# A nanobody against a 4-oxalocrotonate tautomerase-like protein

The surface this nanobody covers combines a helical stretch, nearby strand residues, the N-terminus and a valine-rich C-terminal loop. It belongs to a 4-oxalocrotonate tautomerase-like domain-containing protein from Actinomycetes. All structures, and all verdicts on whether binding rises, falls or holds, are computed rather than measured.

Target: MPHLTVHALESDLVGREAALIEKLTDAVVAVYGEWARSIAVVQLIGLPRGRWGIGGLSAEAPSPSVTFGIKEGAFSRPDADEIIARLVAGVTDAIAAVLGERVRSGVTIEFVGTRPGRSGVGGVVVTS

Starting nanobody: EVQLVESGGGLVQAGGSLRLSCVASGIFSRLLALAWYRQPPGNERDWVATIHLQKVDYADSVKGRFTVSRDNAKNTLYLQMNSLEPEDTATYYCWDFFLDIWGQGTLVTVSS

Predicted starting complex, target first:
Amino acid sequence: MPHLTVHALESDLVGREAALIEKLTDAVVAVYGEWARSIAVVQLIGLPRGRWGIGGLSAEAPSPSVTFGIKEGAFSRPDADEIIARLVAGVTDAIAAVLGERVRSGVTIEFVGTRPGRSGVGGVVVTS
Amino acid sequence: EVQLVESGGGLVQAGGSLRLSCVASGIFSRLLALAWYRQPPGNERDWVATIHLQKVDYADSVKGRFTVSRDNAKNTLYLQMNSLEPEDTATYYCWDFFLDIWGQGTLVTVSS
């Protein structure tokens, strides 16, 4: 399941949440196809000032970070490198379009694969 | 073991309607994220619609004519197909996203 968790300053998110969810969903769909639109999940987590540290100091203007959850098997596809590159570009573009170009260069994205049998939905273990 | 079984296919005249069913069987079956696909004769499978929770998305070619619904008590997904066209002729499959399983398909033939 494409599951995006975005950490950003709360002050950067306020008033932009709906647009960001929409643009991030569009970015995922552009790579996966329309079949995935209703499956894609986006969660936004706002941090107050003083709770985002870099190098041991509170960051004044950190760029968002994204954790992108997918099925582990996606990394084994013949086209995995191309798909990941397109997702990185599309997710970064979506964030920059909504939050401003100033954040683009600092956007970080980490992909986290879920193996068969290591996730659950609705109380049922996902086997694929 | 979970299995998906489609039914409701058949021969129908253009402009007609059919309702397809996809029944999930087996222990711990859940219909959380499912899709309808179709495979026209001699062609690849084409996406028709996806349902996740209560959100449904449709391919442009079927919007306004096809409707997906779910009956959780019967563990069944439905595809209501209205205003059928010869181009809708295909074998229709249901697919479970989380389990990555397909049904065996049901044939729909739309005559002009």

Numbering is sequential along each chain, without an antibody scheme. Initially, the binder's CDR2 and framework Trp47 meet the target's helix, while CDR3 reaches the helix and both termini. Each mutant is compared with the baseline, the best design so far.

## T50S, F97V and F98L

The mutant combining T50S, F97V and F98L ranks far lower. In the baseline, Thr50 hydrogen-bonds to the backbone of target Trp35, Phe97 packs against target Met1, Trp35, Ile39 and Lys71, and Phe98 against target Met1, Val121 and Val126. The mutant has no reliable pose. Smaller side chains probably underfill this largely nonpolar surface, though their effects cannot be separated.

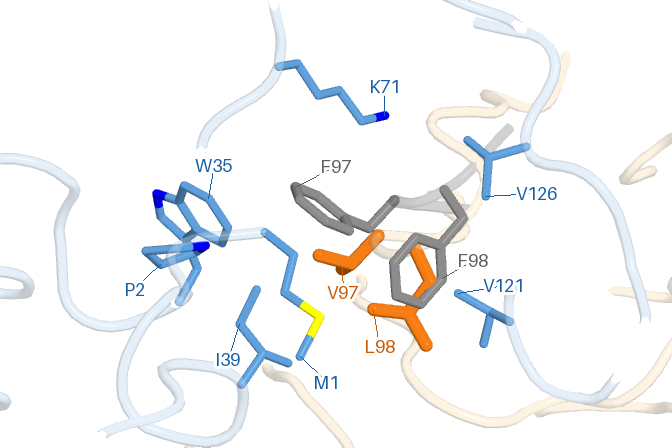
F97V and F98L near target Met1, Trp35, Ile39 and Val121, with old side chains gray, new ones orange and target residues blue. The close-ups each come from a single predicted structure, whose polar contacts are dashed; a bond that most other predictions lack is treated as absent in the text.

## L32F, I51N and D100Y

With L32F, I51N and D100Y, the nanobody is much less likely to bind, by the model. Leu32 originally rests on target Val121, whereas Ile51 and Asp100 only graze target Ser38 and Ser128, respectively. No dependable pose emerges, and these sparse contacts do not identify the cause.

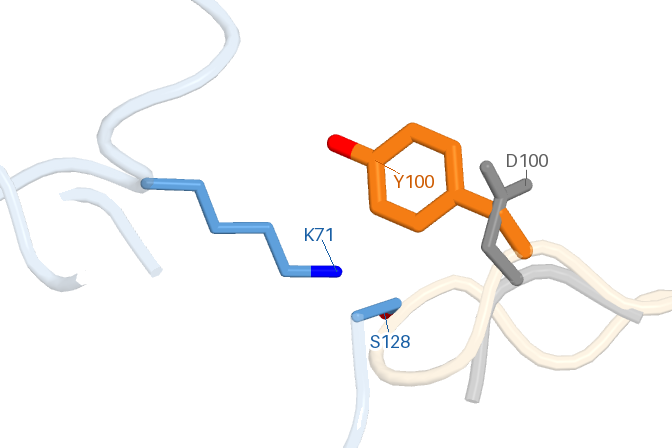
D100Y near target Lys71 and Ser128, with the mutant laid onto the earlier pose.

## F97L and F98L

Pairing F97L with F98L is predicted to weaken binding greatly. Leucine keeps these CDR3 positions hydrophobic, yet the model cannot place the mutant with confidence. Broad aromatic faces may be needed to cover the patch around target Met1.

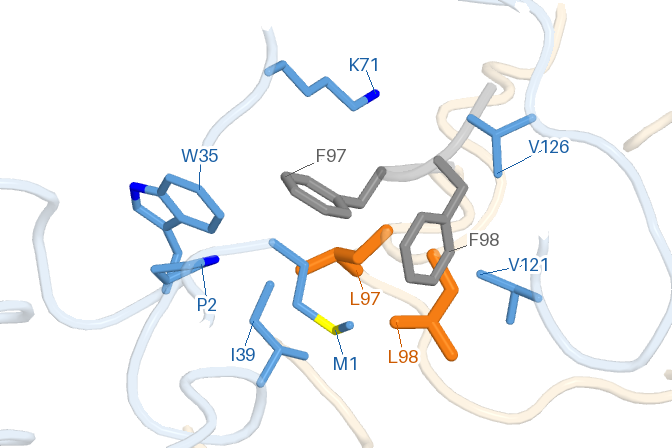
F97L and F98L beside target Met1, Trp35, Ile39, Val121 and Val126.

## H52Y

H52Y ranks about level with the baseline. Tyrosine keeps histidine's packing on target Ser38 and Ile39 but loses its hydrogen bond to the Ser38 backbone. Binder Thr50 and Asp57 gain bonds to that serine, while Ala33 and Thr50 lose packing on Ile39. These changes appear to cancel, and His52 stays.

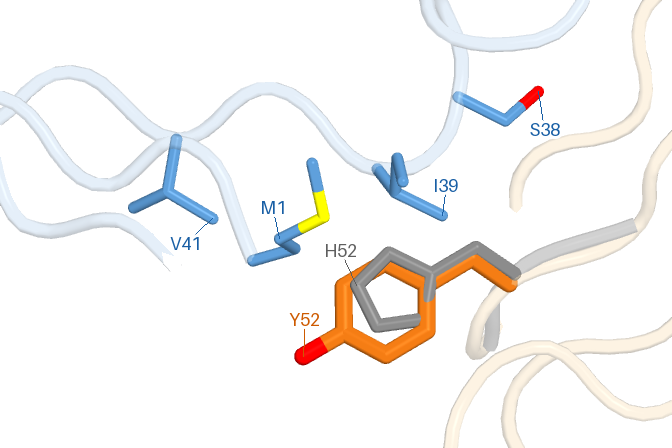
H52Y beside target Ser38, Ile39 and Val41.

## F28Y and F98L

Together, F28Y and F98L rank far lower. Phe28 in CDR1 has no steady target contact, whereas Phe98 lies against target Met1, Val121 and Val126. The mutant's pose is unresolved. Suspicion falls on F98L, shared by every sharp drop involving position 98 so far, although it is not tested alone.

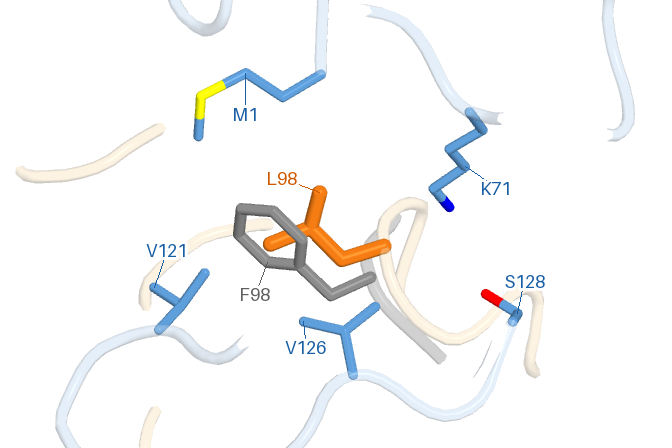
F98L near target Met1, Val121 and Val126, with the mutant laid onto the earlier pose.

## K55R, F98W and L99W

The combination of K55R, F98W and L99W is predicted to strengthen binding. Trp98 retains phenylalanine's packing partners, while its backbone hydrogen bond moves from target Ser128 to Lys71. Where Leu99 only brushed the target's tail, Trp99 packs on Val124 and Val126 and bonds to Ser128 through its backbone.

Arg55 keeps lysine's contact with target Ser38 and adds Arg37, bringing like charges together. Binder Phe97 loses its packing on target Lys71. Fuller coverage of the valines plausibly outweighs these costs, and all three substitutions enter the baseline.

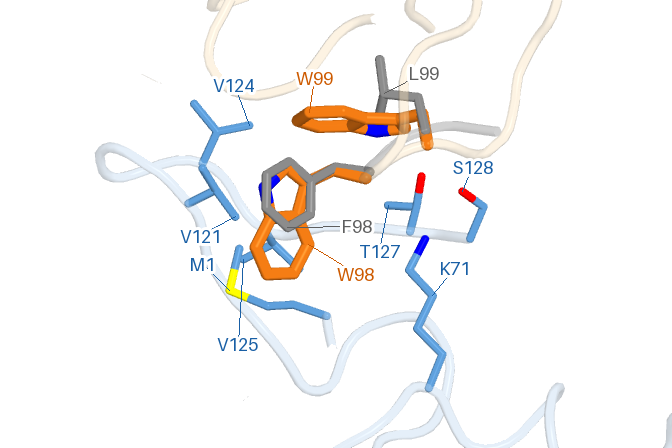
F98W and L99W near target Met1, Val121, Val124 and Ser128.

## W98D and W99R

Introducing W98D and W99R makes binding far less likely, by the model, and leaves no trustworthy pose. Both tryptophans lie on the target's valines. Charged replacements would sacrifice that packing and be costly to shield from water.

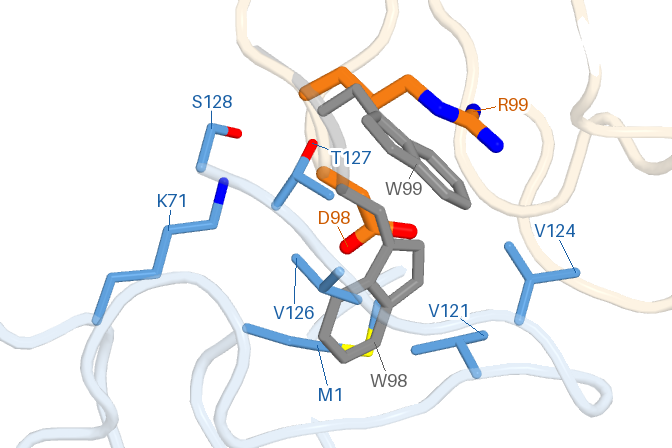
W98D and W99R near target Met1, Val121, Val124 and Val126.

## L32I and D57G

The L32I and D57G mutant ranks higher. Ile32, like leucine, packs on target Val121. Gly57 gives up aspartate's packing on target Arg37 but bonds to Ser38 through its own backbone. Binder His52 gains a bond to the backbone of target Ile39, and the close approach of binder Arg55 to target Arg37 disappears. CDR2 may sit more comfortably, though neither substitution is isolated. Both carry forward.

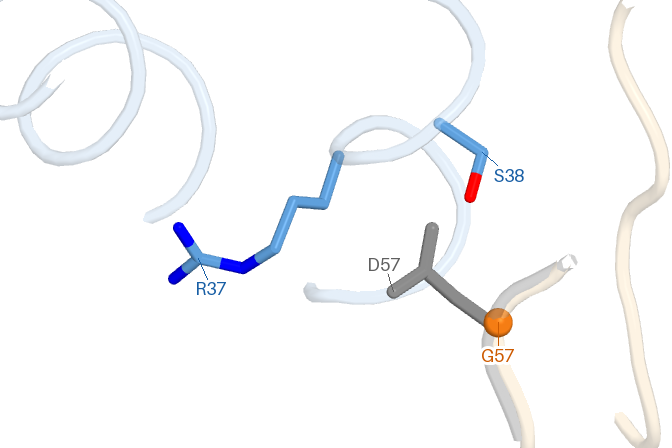
D57G beside target Arg37 and Ser38.

## A33S and G57L

A large predicted weakening of binding follows A33S and G57L. Ala33 barely reaches target Ile39, and Gly57 bonds to target Ser38; the mutant has no convincing pose. Leucine's branched, nonpolar side chain may suit this polar site poorly, but Ser33 could also contribute.

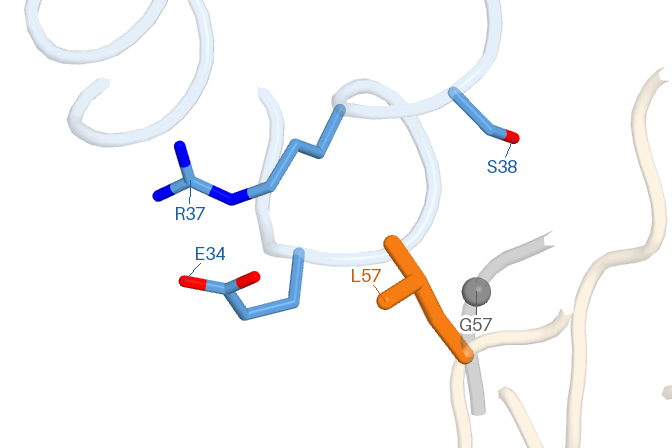
G57L near target Glu34, Arg37 and Ser38.

## R55K and F97Y

R55K with F97Y leaves predicted binding essentially unchanged. Tyr97 preserves phenylalanine's contacts and adds a hydrogen bond to the backbone of target Met1. Both it and binder Trp98 gain packing on target Lys71, while Lys55 touches target Ser38 more lightly than arginine does. Tyrosine seems to fit, but the baseline stands.

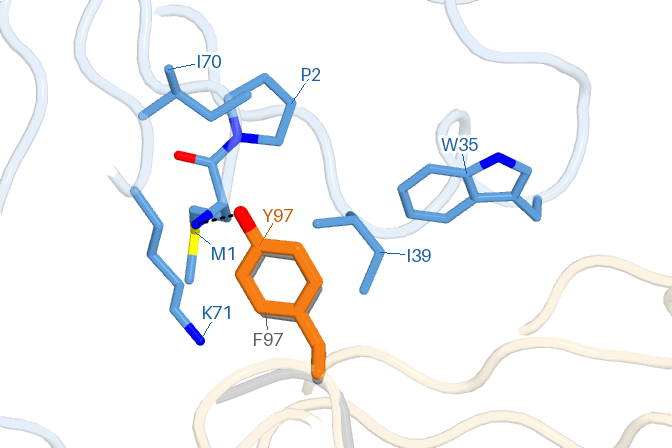
F97Y among target Met1, Trp35, Ile39 and Lys71.

## W99N

On its own, W99N ranks far lower. Asparagine touches and hydrogen-bonds to target Ser128 but abandons tryptophan's packing on Val124 and Val126. Binder His52 also loses its bonds to target Ser38 and Ile39. A small polar group evidently cannot replace the large ring, whose loss appears to unsettle CDR2 as well.

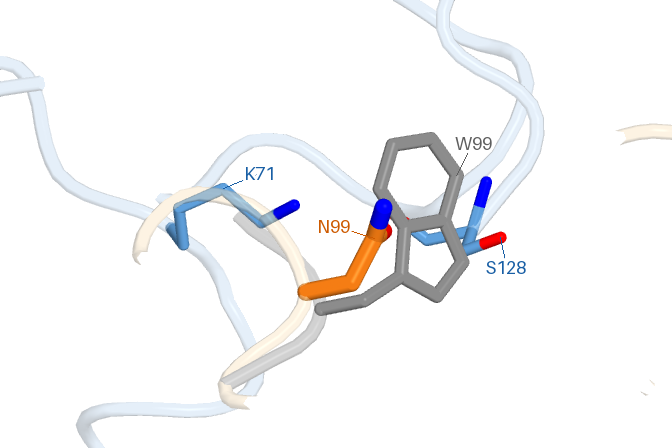
W99N near target Lys71 and Ser128, with the old binder laid onto the new pose.

## V56L and W98L

By the model, the V56L and W98L mutant is much less likely to bind. Val56 only skims target Ser38, whereas Trp98 covers target Met1, Val121 and Val126. As with every mutant carrying Leu98, no secure pose is found, again suggesting a need for an aromatic ring there.

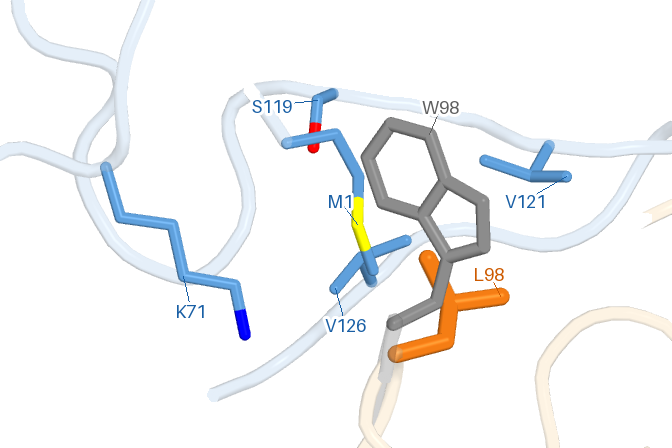
W98L near target Met1, Val121 and Val126.

## G57N

G57N is predicted to strengthen binding. Asn57 retains glycine's backbone bond to target Ser38, and its amide adds hydrogen bonds to the Ser38 side chain and the backbones of target Glu34 and Ser38. An amide both donates and accepts, which probably suits these polar groups on the helix. Asn57 joins the baseline.

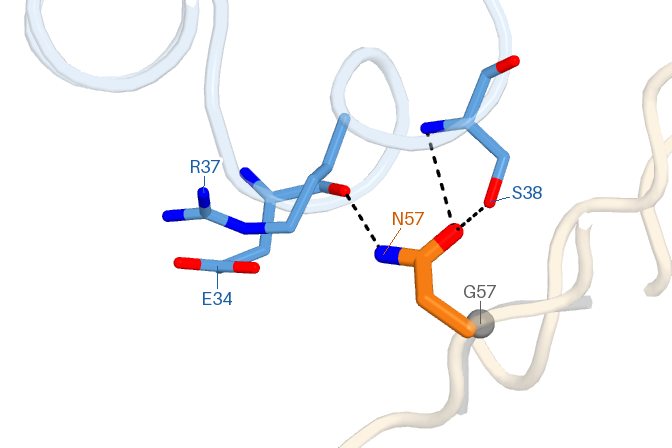
G57N beside target Glu34, Arg37 and Ser38.

## I27L and N57S

Combining I27L and N57S gives a lower rank. Neither residue at binder position 27 makes steady target contact. The shorter Ser57 still bonds to target Ser38 but loses asparagine's links to the helix backbone. That loss is the likelier cause, despite a new bond from the binder's Thr50 backbone to Ser38.

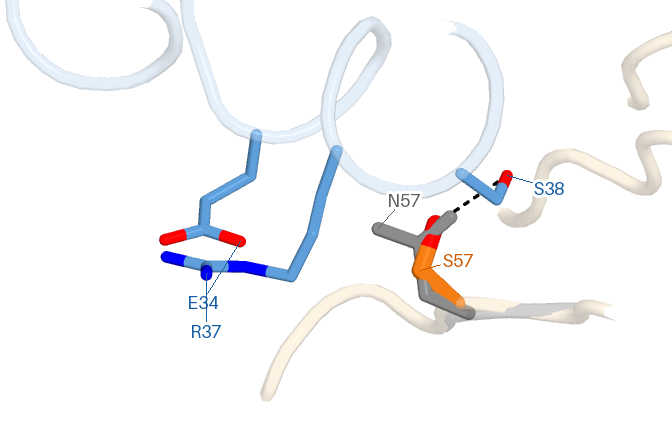
N57S beside target Glu34, Arg37 and Ser38.

## I27F

The rank hardly moves with I27F. Neither isoleucine nor phenylalanine at this CDR1 position steadily touches the target, so the ring probably has nothing to contribute. Ile27 remains.

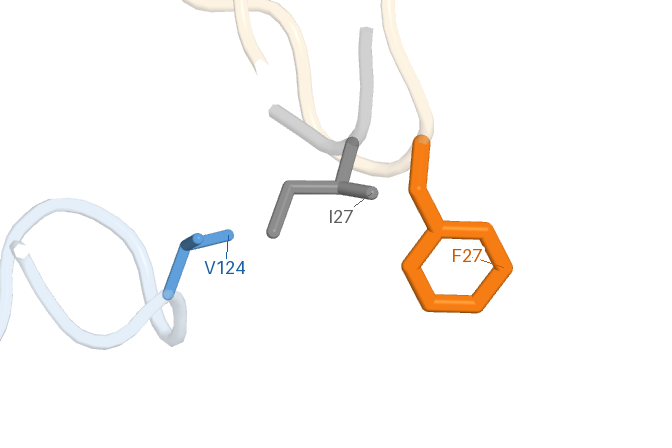
I27F shown with target Val124.

## V56T and F97Q

V56T and F97Q together are predicted to weaken binding sharply. Thr56, like valine, scarcely meets target Ser38. Gln97 still touches target Met1 and Ile39 but loses phenylalanine's packing on Trp35 and the backbone bond to Lys71. Replacing the ring with a flexible polar side chain is the more plausible cause.

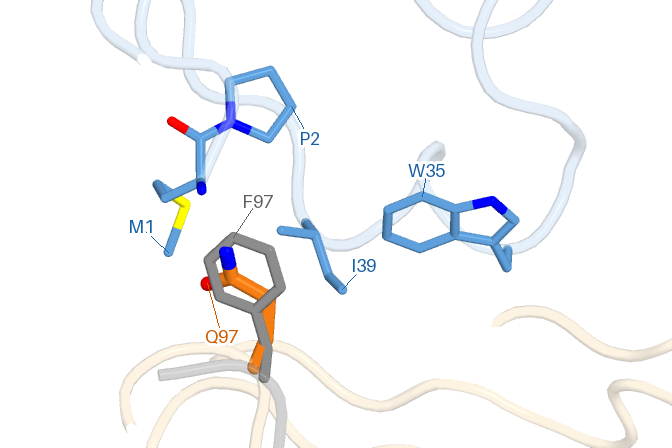
F97Q among target Met1, Pro2, Trp35 and Ile39.

## The resulting design

The best design is the G57N mutant, which differs from the start by L32I, K55R, D57N, F98W and L99W. It ranks far higher than the starting nanobody, and its interface is predicted with confidence.

Final nanobody: EVQLVESGGGLVQAGGSLRLSCVASGIFSRLIALAWYRQPPGNERDWVATIHLQRVNYADSVKGRFTVSRDNAKNTLYLQMNSLEPEDTATYYCWDFWWDIWGQGTLVTVSS

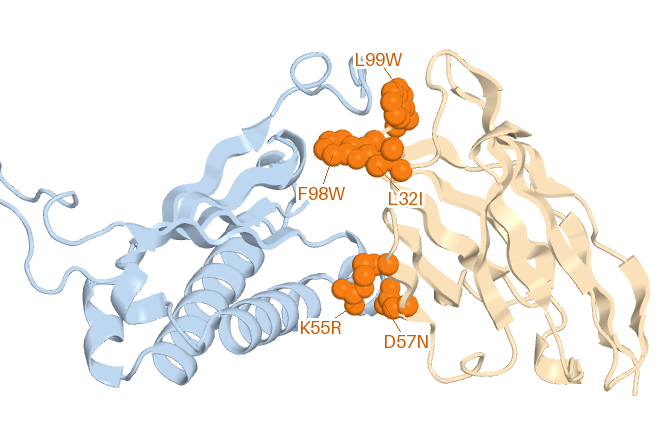
The final complex, with the target pale blue, the binder pale orange and side chains that differ from the start as orange spheres.

## What this target wants from a binder

The predictions favor an aromatic CDR3: phenylalanine or tyrosine at 97 against target Met1, Trp35 and Ile39, and tryptophans at 98 and 99 over the C-terminal valines. Binder Ile32 adds packing on target Val121, while Trp47 and Trp95, never varied, rest on target Trp35.

Along the target's helix, they favor hydrogen-bonding side chains in CDR2, especially Asn57 reaching Glu34 and Ser38, supported by binder Thr50 and His52. Position 52 also accepts tyrosine, and position 27 accepts phenylalanine without gain.

The predictions argue against smaller aliphatic, small polar or charged replacements for the rings at 97 to 99, and against leucine or serine in place of Asn57. Of these, only W99N is tested alone, so the other cautions are less certain.